Designing an antibody Fv against a bacterial lipoyl-binding domain

The target is the lipoyl-binding domain of a bacterial protein, and the binder is an antibody Fv. All structures and binding effects here are computed, not measured.

Target: MPIVAETAGTLWKIIAAPGAAQARDATLVIIESMKMEIPVEAPADGYVVEYRVTEGELVEEGQVLALYIPAD

Starting design: VH: EVKLVESGGGLVKPGGSLKLSCAASGFTFSTSAMSWIRQTPEKRLEWVATITGSGAFTYYPDSVKGRFTISKDNARNTLYLQMSSLRSGDTALYYCTRLDNRIGAMDVWGQGTTVTVSS VL: DVLMTQTPLSLPVSLGDQASISCRSSQSLLYSNGNNMLEWYLQKPGQSPKLLIYKASNRFSGVPDRFSGSGSGTDFTLKISRVEAEDLGVYYCFQFAESPDTFGSGTKLEIK

This is the structural model for those sequences.
């Protein structure tokens, strides 16, 4: 399932390594937007397959950041 | 209870320096963006500086850039404003504010600390 | 810099009147996500400013429903349907759509 940006901003940090198990609400990446550091969280237990963005990239609202495989 | 308390204001001569502090309590300080806002004697409000929750990003208007430094100590729940090369135009009541993580608005303000720049 | 023009500068009212305060910006405050980056703050006498409205029209928690914000782009209005004594003070609009963040000059709501 795609993980999308809910706001435009700069992709500041990638936190979750591809393939690493994540719990629901675990921080996957952090976007800097409007002087805020906004975590993008896992929608369910699962893992990231791949990122479609790199740190420092400007992202738009609705842009796909990662492909995610939920455990259920 | 969410609370912000500023301190460190005073009388200083032009060209001088002063460091303001803001003690925070009642919320997760390390994830909260914070701002300094000042109110001039004419009652105008002016944005002075913003720092992100981690402290990784800081923002300033050109009027203070290079003279003022915002910083935070997340271990001590304290926000700072280091001011240097002070001018009479910097005379104001300085407020510490918290930005709400969801809406980005200044939802908590301290009582302010007064800085007077006078020869 | 984005200039924020408030009118009127002083608004004398009787308790129970409707009040209307205008804020106009020199540039559009509409952000790419469809939100207007405009807030309203009230500073009561002897107090710090307090948040009333965010994103032009959303009341902050605990703000009475007699306060309403409207407008988009460059023209914004704050209305108070029936003014109470606790509503007196100075109202400021604030934008953060473009750096530097800027406030309006304020509108003083006071008793006739």
């Amino acid at each position: 399932m795609p993980i999308v940006a809910e706001t435009a901003g700069t992709l500041w940090k990638i936190i979750a390594a591809p393939g690493a198990a994540q719990a629901r609400d675990a921080t996957l990446v952090i976007i800097e937007s409007m002087k805020m550091e906004i975590p993008v969280e896992a929608p369910a237990d699962g893992y990231v397959v791949e990122y479609r963005v790199t740190e420092g990239e400007l992202v738009e609202e609705g842009q796909v950041l990662a492909l995610y495989i939920p455990a259920d | 209870e969410v609370k912000l308390v500023e301190s460190g204001g005073g009388l200083v001569k032009p060209g001088g320096s002063l460091k303001l502090s803001c003690a925070a309590s009642g919320f997760t300080f390390s994830t909260s963006a914070m701002s300094w806002i000042r109110q001039t004697p004419e009652k105008r409000l002016e944005w002075v500086a913003t720092i992100t929750g981690s402290g990784a990003f800081t923002y300033y208007p050109d009027s203070v850039k290079g003279r003022f430094t915002i910083s935070k100590d997340n271990a001590r729940n304290t926000l700072y404003l280091q001011m240097s090369s002070l001018r009479s135009g910097d005379t104001a009541l300085y407020y510490c504010t918290r930005l709400d993580n969801r809406i980005g608005a200044m939802d908590v303000w301290g009582q302010g600390t007064t800085v007077t720049v006078s020869s | 810099d984005v200039l924020m023009t408030q009118t009127p500068l002083s608004l004398p009212v009787s308790l129970g009147d409707q009040a209307s305060i205008s804020c106009r910006s020199s540039q559009s405050l509409l952000y790419s996500n469809g939100n207007n980056m405009l807030e309203w703050y009230l500073q009561k006498p002897g107090q710090s400013p307090k948040l009333l409205i965010y994103k032009a029209s959303n009341r902050f928690s605990g703000v009475p429903d007699r306060f309403s914000g409207s407008g988009s782009g460059t023209d914004f209005t704050l209305k108070i349907s029936r003014v109470e004594a606790e509503d007196l003070g100075v109202y400021y609009c604030f934008q953060f759509a473009e750096s530097p963040d800027t406030f309006g000059s304020g509108t003083k709501l006071e008793i006739k």

The site centres on the target's M34 and K35, a loop between strands carrying E32 and S33 on one side and M36 and E37 on the other, with W12 nearby. Numbering runs sequentially along each chain. Residues marked VH or VL are the binder's, and unmarked ones are the target's. Each design is built on and compared with the current lead, initially the starting design.

The first design is VH T52G, and in silico its affinity declines. VH T52, in CDR-H2, rests against K35 and E37 and hydrogen bonds to E37. The variant cannot be placed reliably on the target, but glycine has neither a hydroxyl nor a methyl group, so losing those contacts is a likely cause.

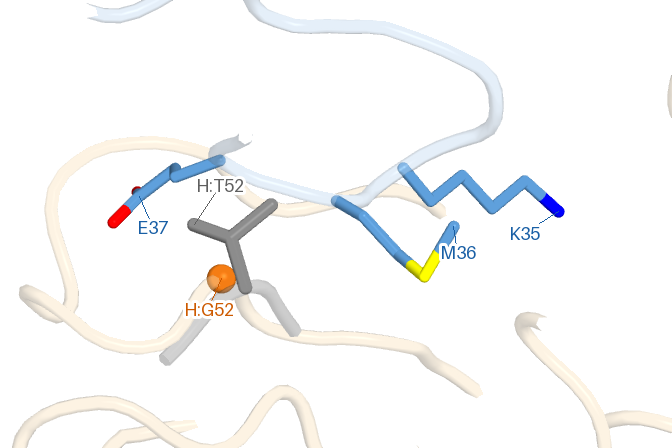
VH T52G beside target K35, M36 and E37, with the old side chain gray, the new one orange and target residues blue. Throughout, dashed lines are the polar contacts of just the one model drawn; some don't hold up in repeat predictions, and the text doesn't count them.

VH A33E with VH Y59V seems unfavorable to predicted binding. VH A33, in CDR-H1, touches M36, while VH Y59, in CDR-H2, hydrogen bonds to E32 and lies along K35. No dependable binding mode emerges. Glutamate brings charge to a nonpolar contact and valine cannot hydrogen bond through its side chain, so either could be responsible.

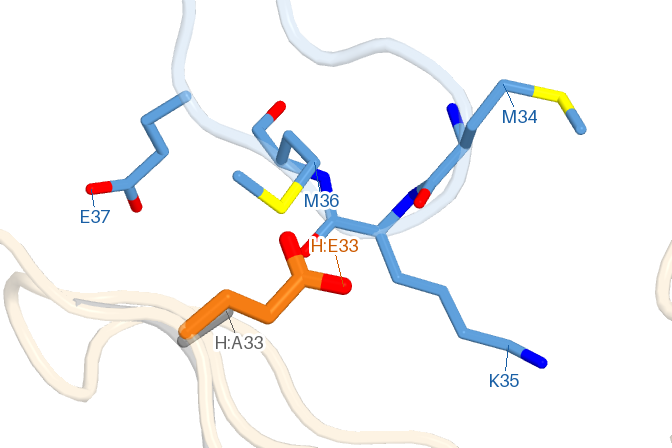
VH A33E, laid onto the earlier design's pose, with target M34, K35, M36 and E37.

Were the binder to take on VH Y59I alone, the expected result would be a loss of binding. Its position on the target is uncertain, but isoleucine lacks both the hydroxyl that meets E32 and the flat ring beside K35. Hydrophobicity alone is apparently not enough here.

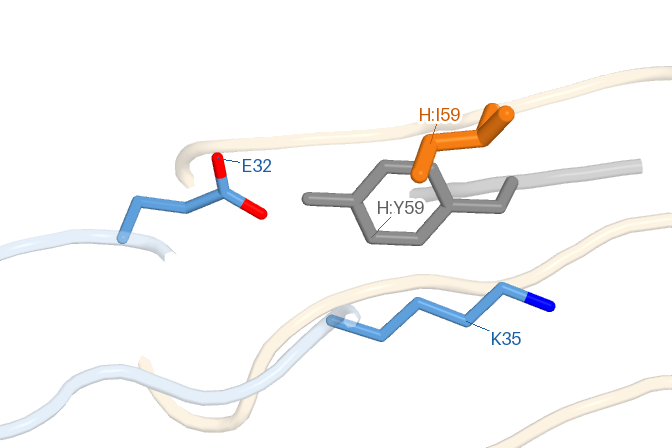
VH Y59I with target E32 and K35.

Under VH F57G, Y59W and G104P, modelled affinity moves downward, with no trustworthy complex to inspect. Glycine removes the CDR-H2 ring that covers W12 and E32, tryptophan changes the shape and hydrogen bonding available to E32, and proline constrains CDR-H3 where it only grazes M36. Their effects cannot be separated.

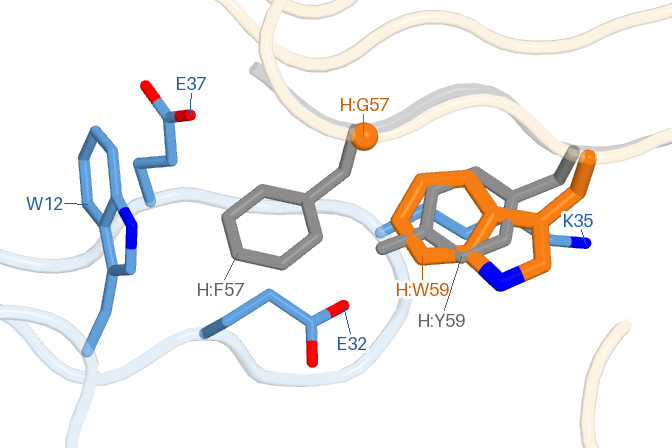
VH Y59W and F57G, laid onto the earlier design's pose, with target W12, E32, K35 and E37.

Carrying VH F29I, A33Q and A56T, the binder forms a weaker predicted interaction than the current lead. VH F29 has no lasting target contact, whereas the two alanines sit against M36 and W12 respectively. Larger side chains may crowd those spots, though the variant's placement is too uncertain to tell.

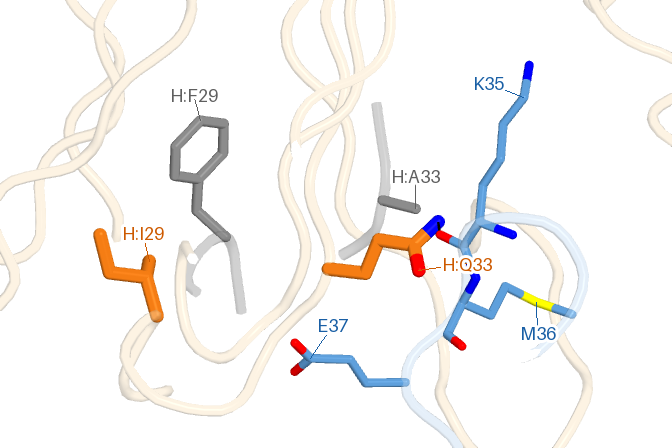
VH A33Q and F29I with target K35, M36 and E37.

Next come VH T52K and G53W, and computed binding is diminished by them. Lysine could in principle pair with E37, but it is much longer than the threonine bonded there, and tryptophan adds bulk where glycine only brushes E37. Crowding is plausible, although no clear binding geometry is available to check.

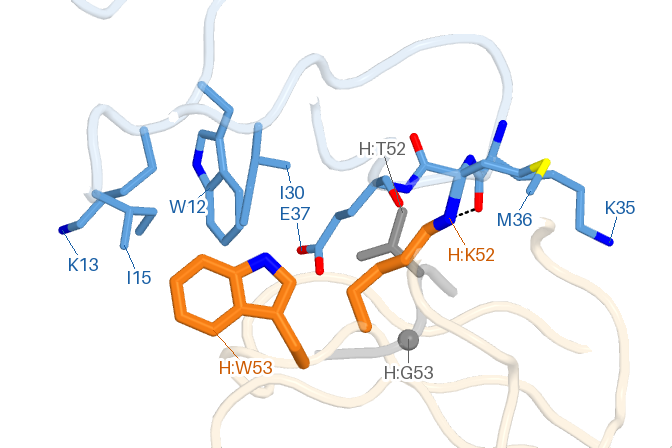
VH T52K and G53W with nearby target residues, including W12, K35, M36 and E37.

In silico, the affinity of VH T52E falls relative to the current lead, and its docking is unresolved. Glutamate would put a negative charge beside E37 in place of a hydrogen bond donor. Together with the glycine and lysine designs, this suggests that the position suits threonine's compact shape and hydroxyl.

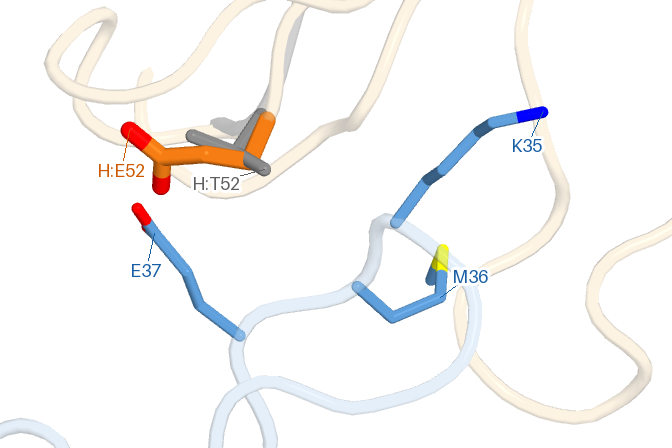
VH T52E, laid onto the earlier design's pose, with target K35, M36 and E37.

VH A33S appears favorable to predicted binding. The alanine's contact with M36 gives way to a hydrogen bond from serine to the backbone of K35, while VH T52 picks up contact with M36 and VH L99 loses it. The likely benefit is a polar anchor for very little added volume. This becomes the current lead.

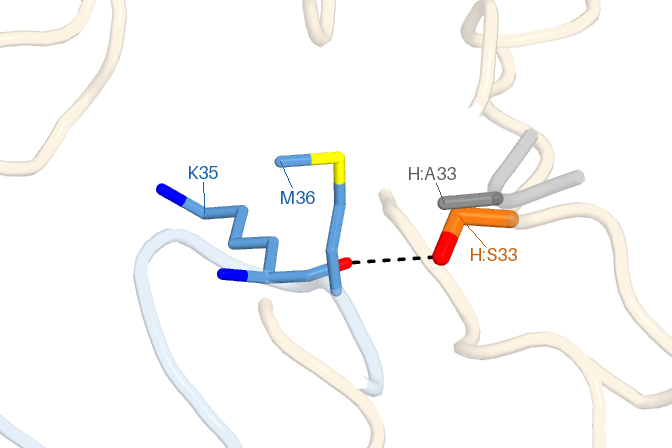
VH A33S with target K35 and M36.

With VH S33Q, A56T and A105G, the expected result would be a large loss of binding. Glutamine replaces the serine bonded to the K35 backbone, threonine enlarges the residue against W12, and VH A105 has no regular target contact to lose. The complex is poorly defined. Glutamine at VH 33 and threonine at VH 56 have now appeared together twice, so neither can be singled out.

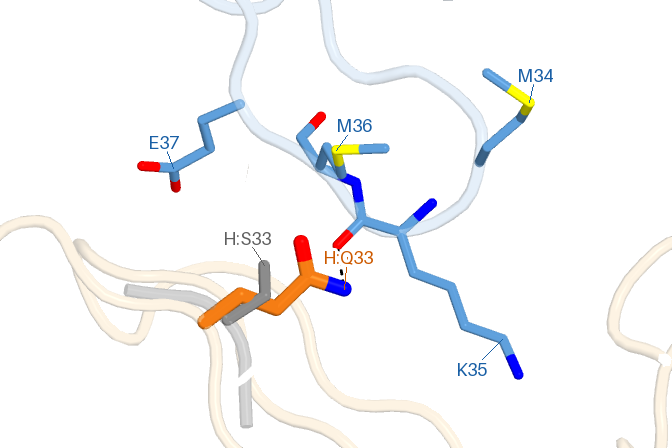
VH S33Q with target M34, K35, M36 and E37.

Under VL Y31F, modelled affinity hardly moves. Both rings lie against M34 from CDR-L1, which suggests that the hydroxyl contributes little in this setting. The current lead keeps its tyrosine.

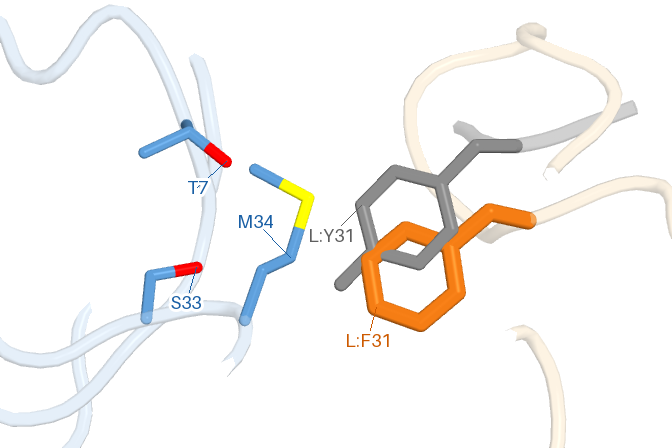
VL Y31F with target T7, S33 and M34.

Carrying VH R102K and G104Y, the binder forms a stronger predicted interaction than the current lead. In CDR-H3, where glycine scarcely reached M36, tyrosine now lies against both M34 and M36, and flexible methionines make good partners for aromatic rings. VL S99 also gains a hydrogen bond to K35, while VH T52 loses touch with that lysine. Neither residue at VH 102 holds a steady contact, so the tyrosine is the likelier contributor, though it is not tested alone. Both replacements are carried forward.

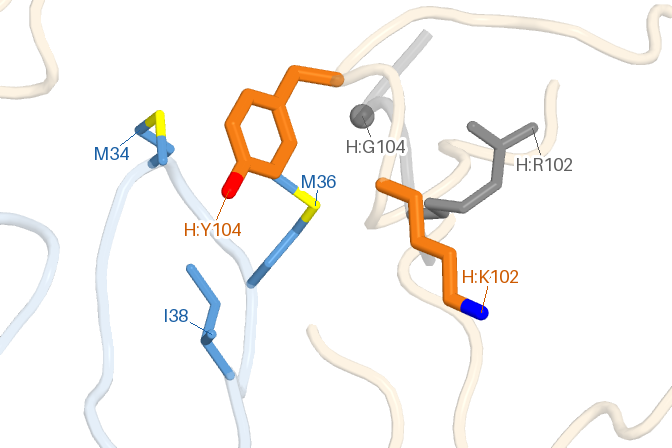
VH G104Y and R102K with target M34, M36 and I38.

The next design combines VH S33N with VL S32H and N33G, and computed binding is enhanced. Asparagine trades serine's bond to the K35 backbone for one to the E37 backbone, and also touches M36. In CDR-L1, histidine settles against A8, which serine only skimmed, while glycine gives up faint contacts with E6, T7, M34 and E61. VH N101 also gains contact with P39. A closer fit at either place could explain the gain, and all three replacements enter the current lead.

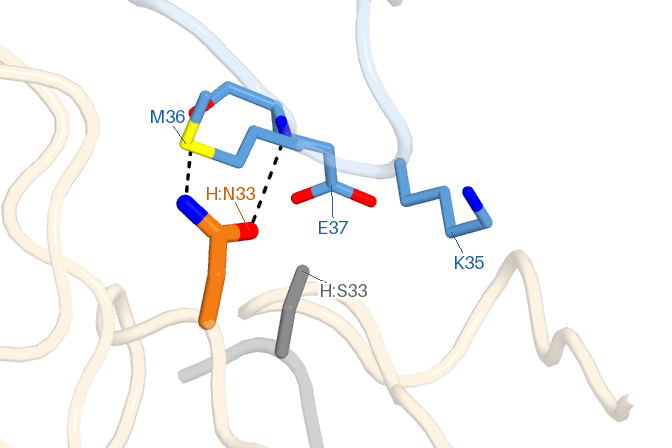
VH S33N with target K35, M36 and E37.

In silico, the affinity of VH L99K improves over the current lead. By this stage the CDR-H3 leucine is back against M36, and lysine makes the same contact, presumably through its hydrocarbon stem. Its positive charge may suit this acidic target, but the contacts do not explain the gain. The replacement is kept.

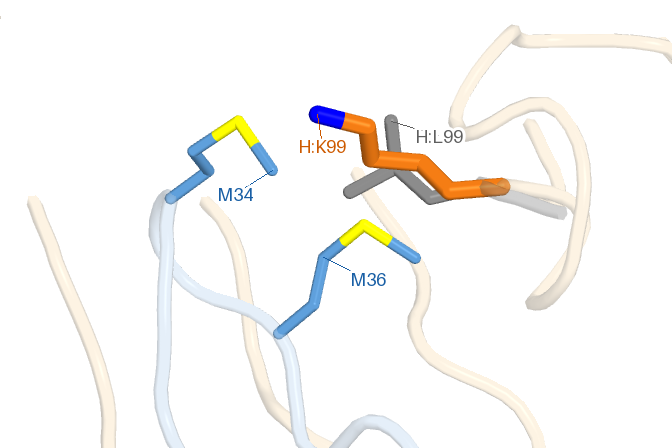
VH L99K with target M34 and M36.

VL D101W looks strongly unfavorable to predicted binding. The aspartate in CDR-L3 forms a salt bridge with K35. Tryptophan still touches that lysine, but the salt bridge is gone and VH T50 loses its contact with K35 too. A lysine enclosed by the binder probably needs a countercharge, which a bulky ring cannot supply.

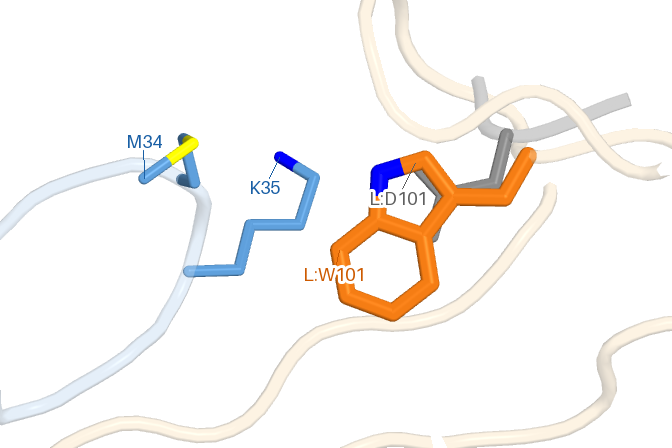
VL D101W with target M34 and K35.

Were the binder to take on VH Y104E and VL Y31F, a large loss of binding would be expected. In the current lead, VH Y104 spans M34, M36 and I38, and glutamate retains only M36, a poor exchange on a hydrophobic patch. VL Y31 now hydrogen bonds to the target's S33, and phenylalanine loses that bond while staying against A8 and M34. The earlier neutral result for VL Y31F points toward the glutamate, but it predates this hydrogen bond, so both may contribute.

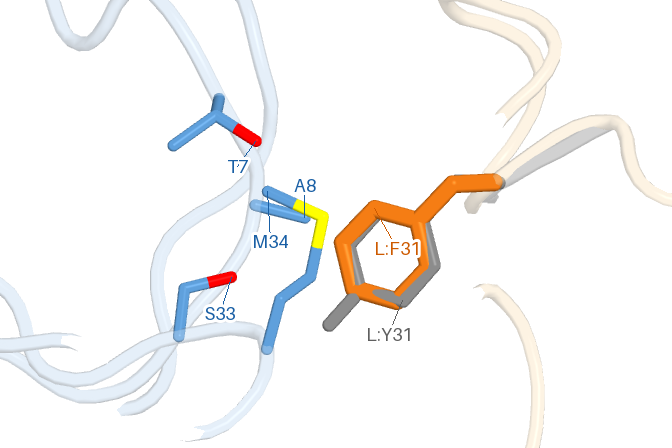
VL Y31F with target T7, A8, S33 and M34.

Under VH N33A, VH Y104G and VL H32S, which all restore starting residues, modelled affinity drops sharply. Alanine loses the bond to the E37 backbone, and glycine leaves the hydrophobic patch nearly bare. VH N101 loses P39, and VH K102 loses a salt bridge that it makes with E41 in the current lead. VL S32 does hydrogen bond to T7 and the A8 backbone, and the VL G33 backbone bonds to E61, but these gains apparently cannot offset the VH losses.

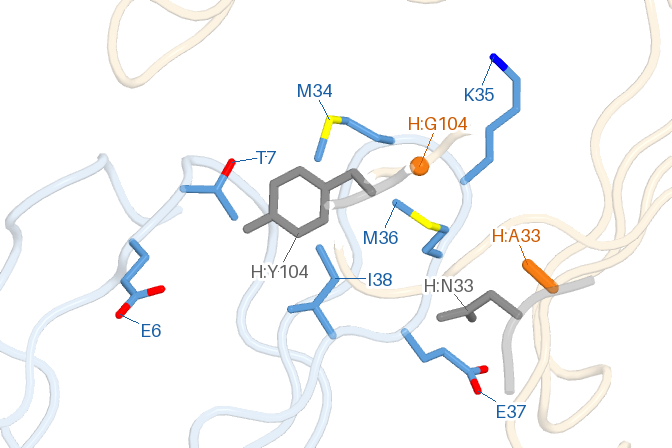
VH Y104G and N33A with nearby target residues, including M34, K35, M36, E37 and I38.

The best design overall is therefore the lead established by VH L99K. It carries VH A33N, L99K, R102K and G104Y with VL S32H and N33G. Its predicted binding is far better than the start's, and its interface is modelled with confidence.

Final design: VH: EVKLVESGGGLVKPGGSLKLSCAASGFTFSTSNMSWIRQTPEKRLEWVATITGSGAFTYYPDSVKGRFTISKDNARNTLYLQMSSLRSGDTALYYCTRKDNKIYAMDVWGQGTTVTVSS VL: DVLMTQTPLSLPVSLGDQASISCRSSQSLLYHGGNNMLEWYLQKPGQSPKLLIYKASNRFSGVPDRFSGSGSGTDFTLKISRVEAEDLGVYYCFQFAESPDTFGSGTKLEIK

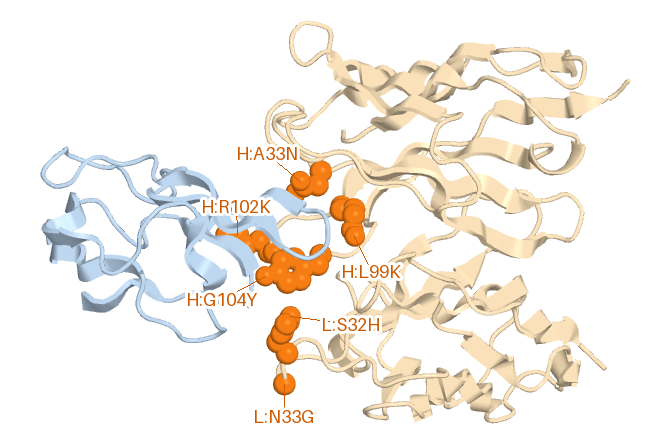
The whole final complex, with the target pale blue, the binder pale orange and side chains that differ from the start as orange spheres.

For this target, the predictions favor enclosing K35 and meeting its charge. VL D101 supplies the salt bridge and VL S99 a hydrogen bond, with VH W47, T50 and Y59 around the side chain. The flanking glutamates suit hydroxyl donors, namely VH Y59 for E32 and VH T52 and S54 for E37, while VH A56 and F57 cover W12.

The methionines appear to want hydrophobic cover, especially a ring at VH 104 across M34, M36 and I38, with VL Y31, M37 and F96 around M34. VH 33 does best with a short polar side chain that reaches the target's backbone, serine or asparagine. Lysine is preferred to leucine at VH 99, and VH K102 and VL H32 extend the interface to E41 and A8, though their individual worth is untested.

The predictions argue against trading the acid at VL 101 for bulk, or giving up the threonine at VH 52 or the tyrosine at VH 59. On the weaker evidence of combined replacements, they also disfavor glutamate or glutamine at VH 33 and the loss of the ring at VH 104.